# Substitutions in a nanobody designed against a DUF192 domain

The starting design was a nanobody modelled against a DUF192 domain-containing protein from Candidatus Pacearchaeota, with all three CDRs and two framework tryptophans touching the target.

Target sequence: MGLNAELFIDDKSVVIKDIKKMNGLWKGKGLMFASKDKADALLFEFSTDVNRTISSIFCPPFLGVWLSEDNKVIDYKIISPGKFSISSPRPFRKLIEVPLNSKYSDVIEFVLERGKV

Starting nanobody: QVQLVESGGALVQPGGSLRLSCAASGFTSPIQIARWYRQAPGKEREWVAGMNWETGQTSYEDSVKGRFTISRDDARNTVYLQMNSLKPEDTAVYYCNVESDGDYWGQGTQVTVSS

In silico complex, binder last:
């Protein structure tokens, strides 16, 4: 069972399909040990705004998208494998992790065109 | 120390071809995305092409589709832009952009298409 989310950046949008909502025990793992080719996008929701870091240790490369409670994009970053600590610029309520694989080619195309300069 | 060095820019006649190269060195994290931008005199820098390094997925600005090809040589950590059927409106400084654990830019190489 997957969710879809429409991501708005500037005046353009893209749909992220087949998002798995992470609950309970699985929140700590994220994309750790996930297959590069087959990993699904993950959604993490918190009960309050948090200022926690995330890790890409043993993860495939992914796009991190930090969101406010009202689903506004706070920041997004391409995240390389093997990083201990990656931060949002502000406290956030939700995080989407989108693997950079062929399942998410529409999101990747959006990002290829939208370099953060 | 991360370094991107573009080369291959030249003066060429309309209808000609050039291949630009962008040699990447000093990266401690794997390259994830490579892009080419260009900036014509008096204009804003515009995106030209992009590539997902691992999967090879590419995307192009509409005015260059079918004429330009982005590619890579993974062994040499080098990005290429093959430009065919060049037009005067392709005249610009071309910049390599690479994303890994951050966003990196080269110094640019001049392409001039003129009779």

Numbering is sequential along each chain, rather than following an antibody scheme. Every structure here, and every gain, loss or lack of change in affinity, is a computational estimate rather than a measurement.

CDR1 and CDR3 lay against the target's I78 strand and the adjacent loop bearing S80 and K83. The nanobody's I33, R35, W47 and CDR2 covered a target helix presenting S105, I108, V111 and L112. Salt bridges joined nanobody E54 to target K36 and nanobody D101 to target K83. Each step below changed the incumbent, meaning the best design up to that point.

## Step 1: Q57L

With Q57L in CDR2, predicted affinity decreased sharply. The glutamine had hydrogen-bonded to the backbone of target S105 and rested against S105 and I108. Leucine has no polar group and forks at its gamma carbon, so both chemistry and shape changed. The variant could not be placed reliably on the target, leaving it unclear which mattered.

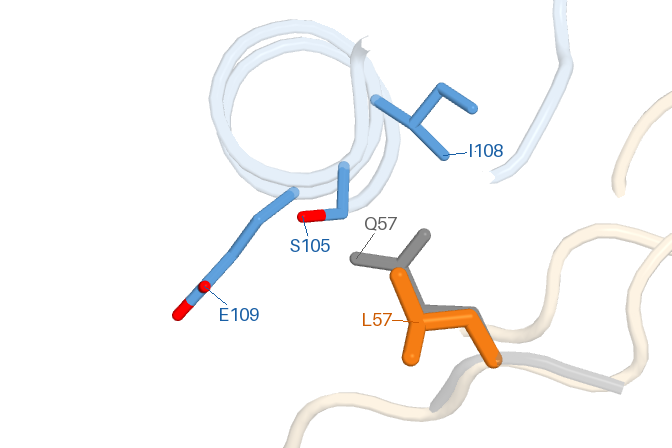
Q57L overlaid on the earlier pose near target S105, I108 and E109, with the old side chain gray, the new one orange and target residues blue. In every panel, a dashed line is a polar contact in that particular model; the text follows the consensus of the predictions, so the two can differ.

## Step 2: S59D

The predicted effect of S59D, also in CDR2, was strongly negative. Serine had only grazed target E109 and L112, and no dependable complex emerged with aspartate. A larger, charged group may fit poorly beside that leucine, and the nearby glutamate could have added repulsion.

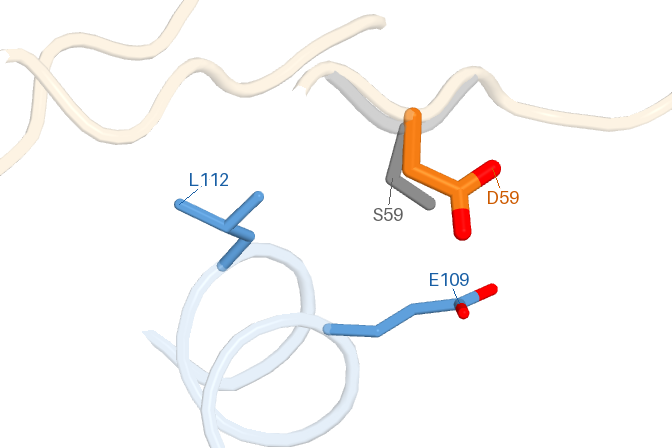
S59D superimposed on the earlier pose, beside target E109 and L112.

## Step 3: P30M and S59D

Pairing P30M in CDR1 with S59D produced a large decrease in predicted affinity. The proline's backbone had hydrogen-bonded to target S80, and methionine would make the loop less rigid. The binding geometry was again unresolved. Since S59D had fared badly alone, this showed only that methionine did not rescue it.

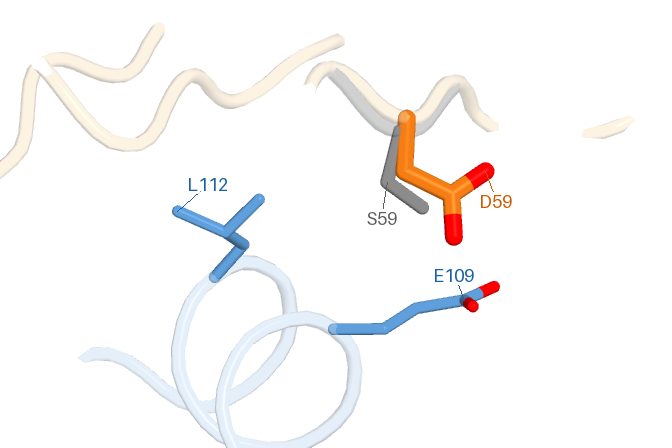
The S59D substitution mapped onto the earlier pose, with target E109 and L112.

## Step 4: R35K

R35K in CDR1 lowered predicted affinity substantially. Arginine had lain against target L112 and hydrogen-bonded to the backbone of V111 and L112. Lysine kept the charge but yielded no trustworthy pose. The likely lesson was that this site needs the reach and multiple donors of a guanidinium group, which can engage neighboring carbonyls together.

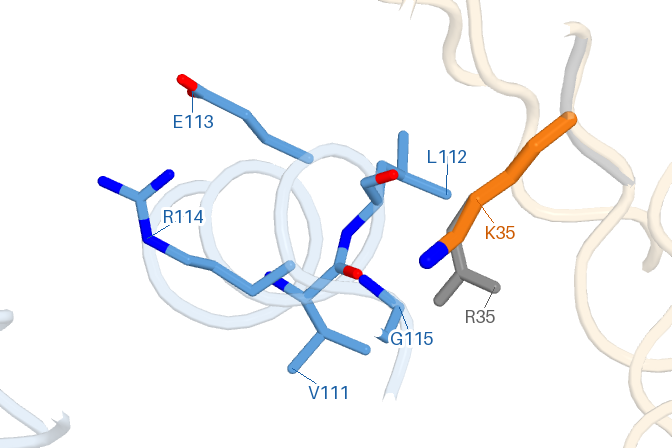
R35K overlaid on the earlier pose, alongside target residues V111 through G115.

## Step 5: R35Y and E54Y

Tyrosines at two positions, R35Y and E54Y, had a strongly negative predicted effect. They removed the arginine that bonded to the backbone of target V111 and L112, and the CDR2 glutamate that paired with target K36. A rigid, neutral phenol is a poor mimic of either, but the uncertain model did not allow the loss to be divided between them.

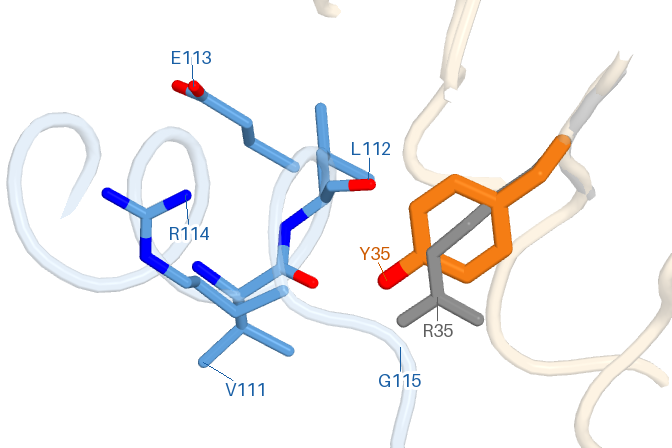
R35Y set onto the earlier pose, near target V111, L112, E113, R114 and G115.

## Step 6: R35K and D101N

Predicted affinity fell steeply when R35K was combined with D101N in CDR3. Besides giving up the arginine's hold on the helix backbone, this neutralized the aspartate that had formed a salt bridge with target K83. No convincing arrangement was found. R35K alone had already caused a large drop, so the contribution of D101N remained unknown.

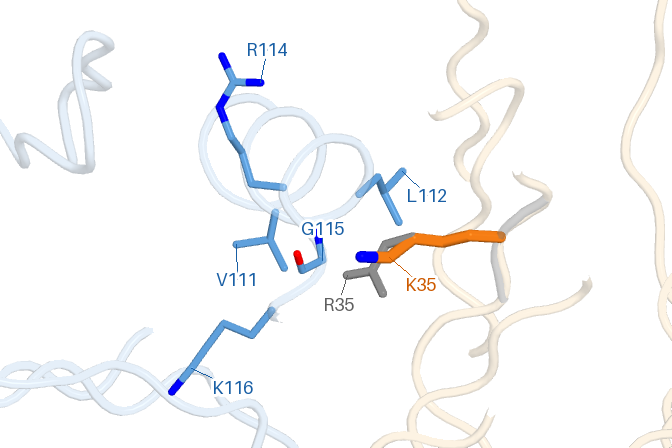
R35K placed on the earlier pose, with target V111, L112, R114, G115 and K116.

## Step 7: G50E

G50E in CDR2 brought a large decrease in predicted affinity. Glycine had made only marginal contact with target L112, but a position with little contact does not necessarily have spare room. Glutamate left the docking uncertain, plausibly because any added side chain would crowd the leucine.

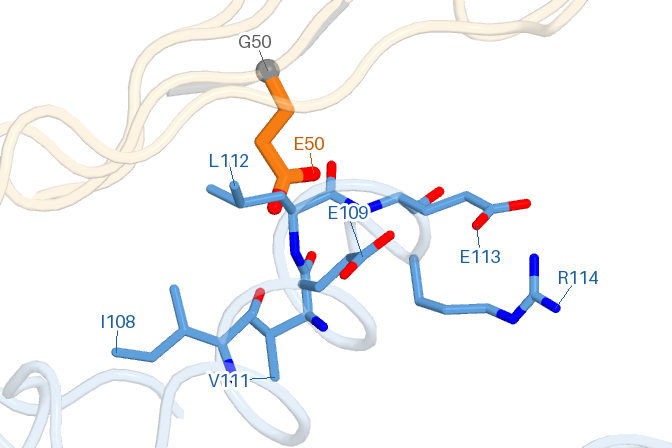
G50E superimposed on the earlier pose, among target I108, E109 and V111 through R114.

## Step 8: Q57F

For Q57F the predicted effect was negative, though less severe than in the preceding steps. Phenylalanine replaced the glutamine that touched target S105 and I108, and its placement could not be established. The broad ring may have suited the helix surface poorly. The starting design remained the incumbent.

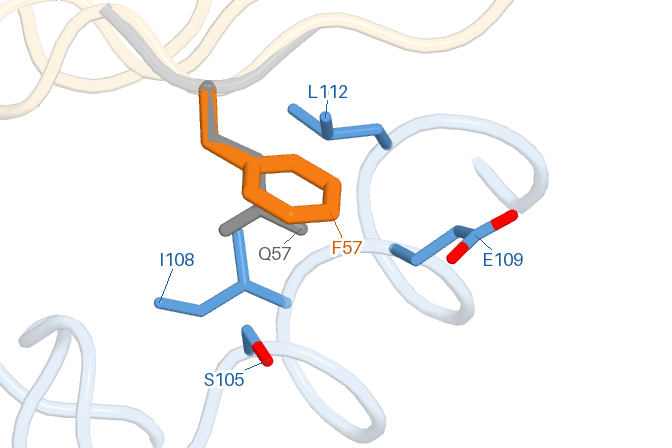
Q57F overlaid on the earlier pose, facing target S105, I108, E109 and L112.

## Step 9: S29D and Q32L

With S29D and Q32L together in CDR1, predicted affinity increased. Position 29 exchanged a hydrogen bond to target K83 for a salt bridge. Position 32 gave up its hydrogen bond to target S80, while the leucine nestled against P61, I78 and S80. An acid facing a lysine and a nonpolar side chain on a mostly nonpolar patch both made chemical sense, although neither substitution was tested alone.

Elsewhere, nanobody T55 gained contact with target N101, nanobody S59 formed a hydrogen bond to target E109, and nanobody Q57 traded contact with target I108 for L112. The backbone bond from nanobody P30 to target S80 disappeared. This variant became the incumbent, and both substitutions were carried forward.

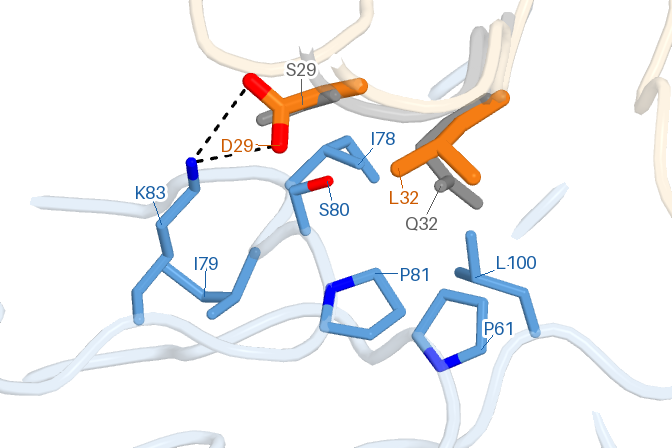
S29D and Q32L with target P61, I78, I79, S80, P81, K83 and L100.

## Step 10: Q57F

On the new incumbent, Q57F decreased predicted affinity markedly. Here the glutamine had bonded to the backbone of target S105 and touched S105 and L112. Phenylalanine again gave no reliable complex, and a loss in both backgrounds suggested that the ring itself was a poor fit.

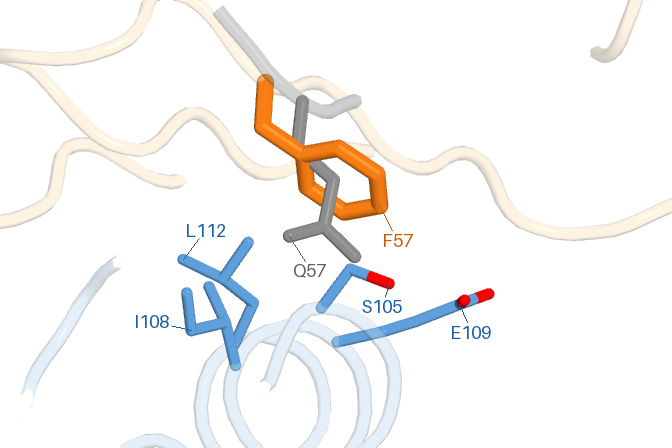
Q57F beside target S105, I108, E109 and L112.

## Step 11: D29F and L32Y

The predicted effect of D29F with L32Y was large and negative. Phenylalanine could not maintain the salt bridge to target K83, and tyrosine brought a bigger, flatter group to the patch formed by target P61, I78 and S80. Lost charge pairing, crowding or both could have been responsible, and the pose was too uncertain to tell.

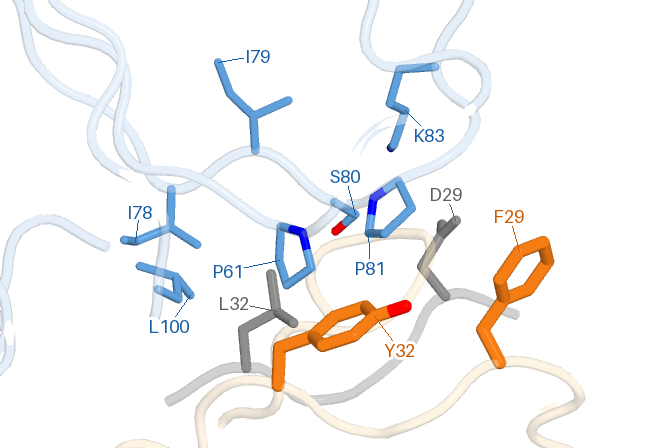
D29F and L32Y near target P61, I78 through P81, K83 and L100.

## Step 12: G50T

Predicted affinity dropped heavily with G50T. Threonine is smaller than glutamate and uncharged, yet it too left the complex poorly defined when it replaced the glycine next to target L112. The two results pointed to a lack of space, although a need for glycine's backbone flexibility would also fit.

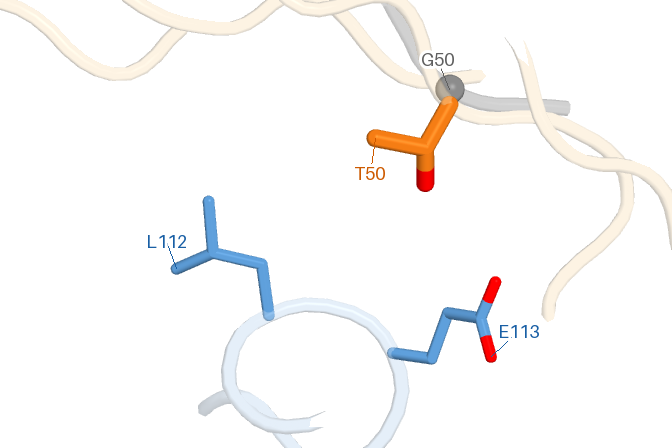
G50T next to target L112 and E113.

## Step 13: N52R

N52R in CDR2 had a strongly negative predicted effect. The compact asparagine had rested on target I108, whereas the arginine variant had no well-supported position on the target. A long, charged side chain was probably hard to accommodate against this hydrophobic face of the helix.

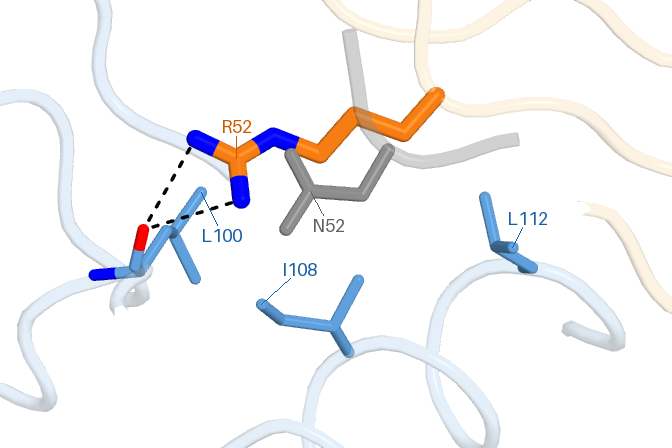
N52R with target L100, I108 and L112.

## Step 14: I33A and S59K

Combining I33A in CDR1 with S59K greatly decreased predicted affinity. Isoleucine had spanned target I78 and L112, a gap alanine would hardly fill. Serine had been hydrogen-bonded to target E109, and although lysine might in principle pair with that glutamate, no credible pose supported it. With aspartate also unfavorable, position 59 may prefer a small neutral residue, but I33A alone could have explained this loss.

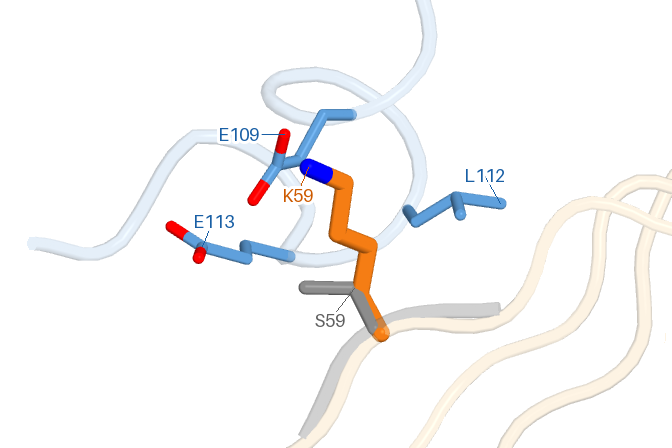
S59K mapped onto the earlier pose, near target E109, L112 and E113.

## Step 15: D101F

D101F sent predicted affinity down sharply. The aspartate had both contacted target K83 and formed a salt bridge with it, and phenylalanine gave no dependable model. Nanobody D29 was still available to pair with that lysine, so either one acid was insufficient or the ring was too bulky here.

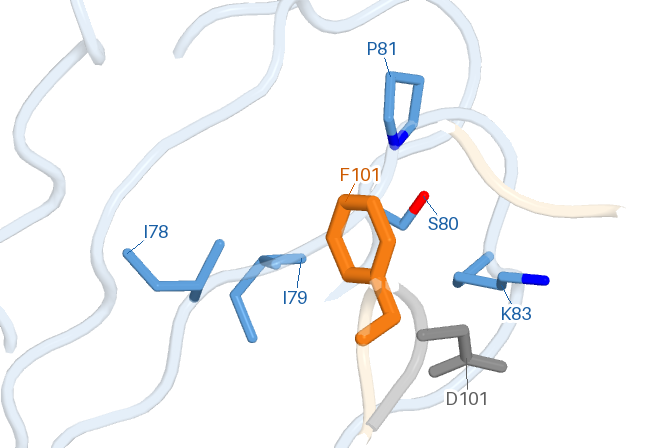
D101F alongside target I78, I79, S80, P81 and K83.

## Step 16: I33T and D103A

For I33T with D103A, the predicted effect was strongly negative. Threonine kept the beta branch but put a shorter, polar group between target I78 and L112, while D103 in CDR3 had made no consistent target contact. The complex was unresolved. Weaker hydrophobic packing at position 33 would fit both this result and step 14, though D103A could have altered the loop indirectly.

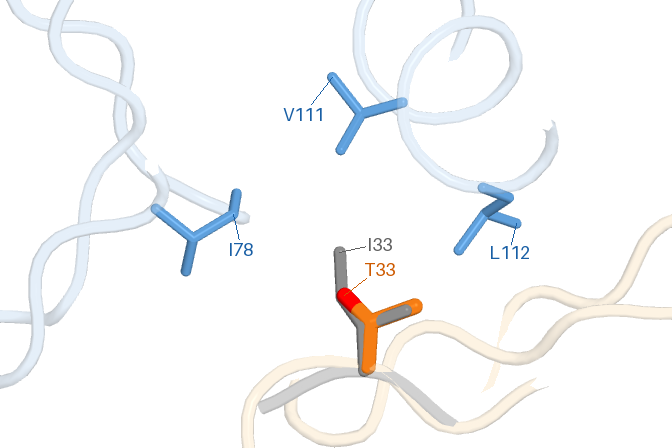
I33T overlaid on the earlier pose, with target I78, V111 and L112.

## Step 17: Q57I

Q57I increased predicted affinity. The hydrogen bond to the backbone of target S105 was lost, and isoleucine lay against S105 and I108, where glutamine had touched S105 and L112. Nanobody Y37 and W105 gained contact with target V117, and nanobody S59 picked up target L112 while losing its hydrogen bond to E109.

The glutamine's hydrogen bond was therefore dispensable in this model. Isoleucine's beta-branched shape may have suited the helix better than leucine or phenylalanine did, although leucine was tried only before the CDR1 changes. This variant became the incumbent.

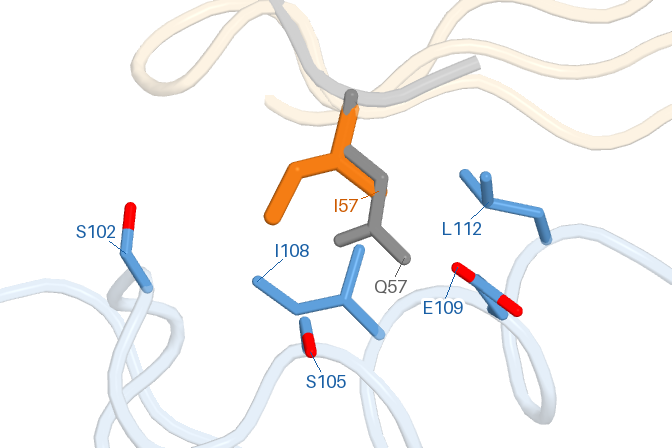
Q57I with target S102, S105, I108, E109 and L112.

## The final design

The best design overall carried S29D, Q32L and Q57I. Its predicted affinity was far higher than that of the start, with moderate confidence in the modelled interface.

Final nanobody: QVQLVESGGALVQPGGSLRLSCAASGFTDPILIARWYRQAPGKEREWVAGMNWETGITSYEDSVKGRFTISRDDARNTVYLQMNSLKPEDTAVYYCNVESDGDYWGQGTQVTVSS

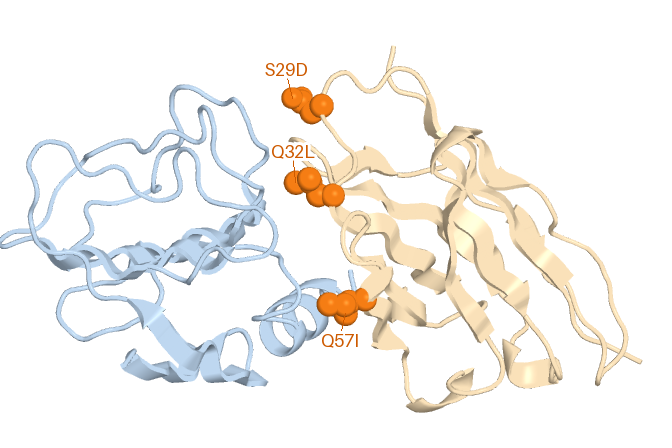
The final complex, with the target pale blue, the nanobody pale orange and side chains that differ from the start as orange spheres.

## What the target wants from a binder

The predictions favored aliphatic side chains on the target's hydrophobic surfaces: leucine at nanobody position 32 against P61 and I78, isoleucine at 33 between I78 and L112, and isoleucine at 57 against S105 and I108. Around the helix they favored arginine at 35 for the backbone of V111 and L112, glycine at 50, and compact neutral residues at 52 and 59. Framework W47 contacted target L112 and E113, and Y37 and W105 covered target V117, but none was varied.

The preferred design also met the target's lysines with acids, using D29 and D101 for K83 and E54 for K36. Support for positions 29, 32, 33 and 54 came only from paired substitutions and is less direct. The predictions argued against replacing R35 even with lysine, adding bulk or charge at 50, 52 or 59, shrinking I33, and placing aromatic rings at 57 or where the acids met the lysines.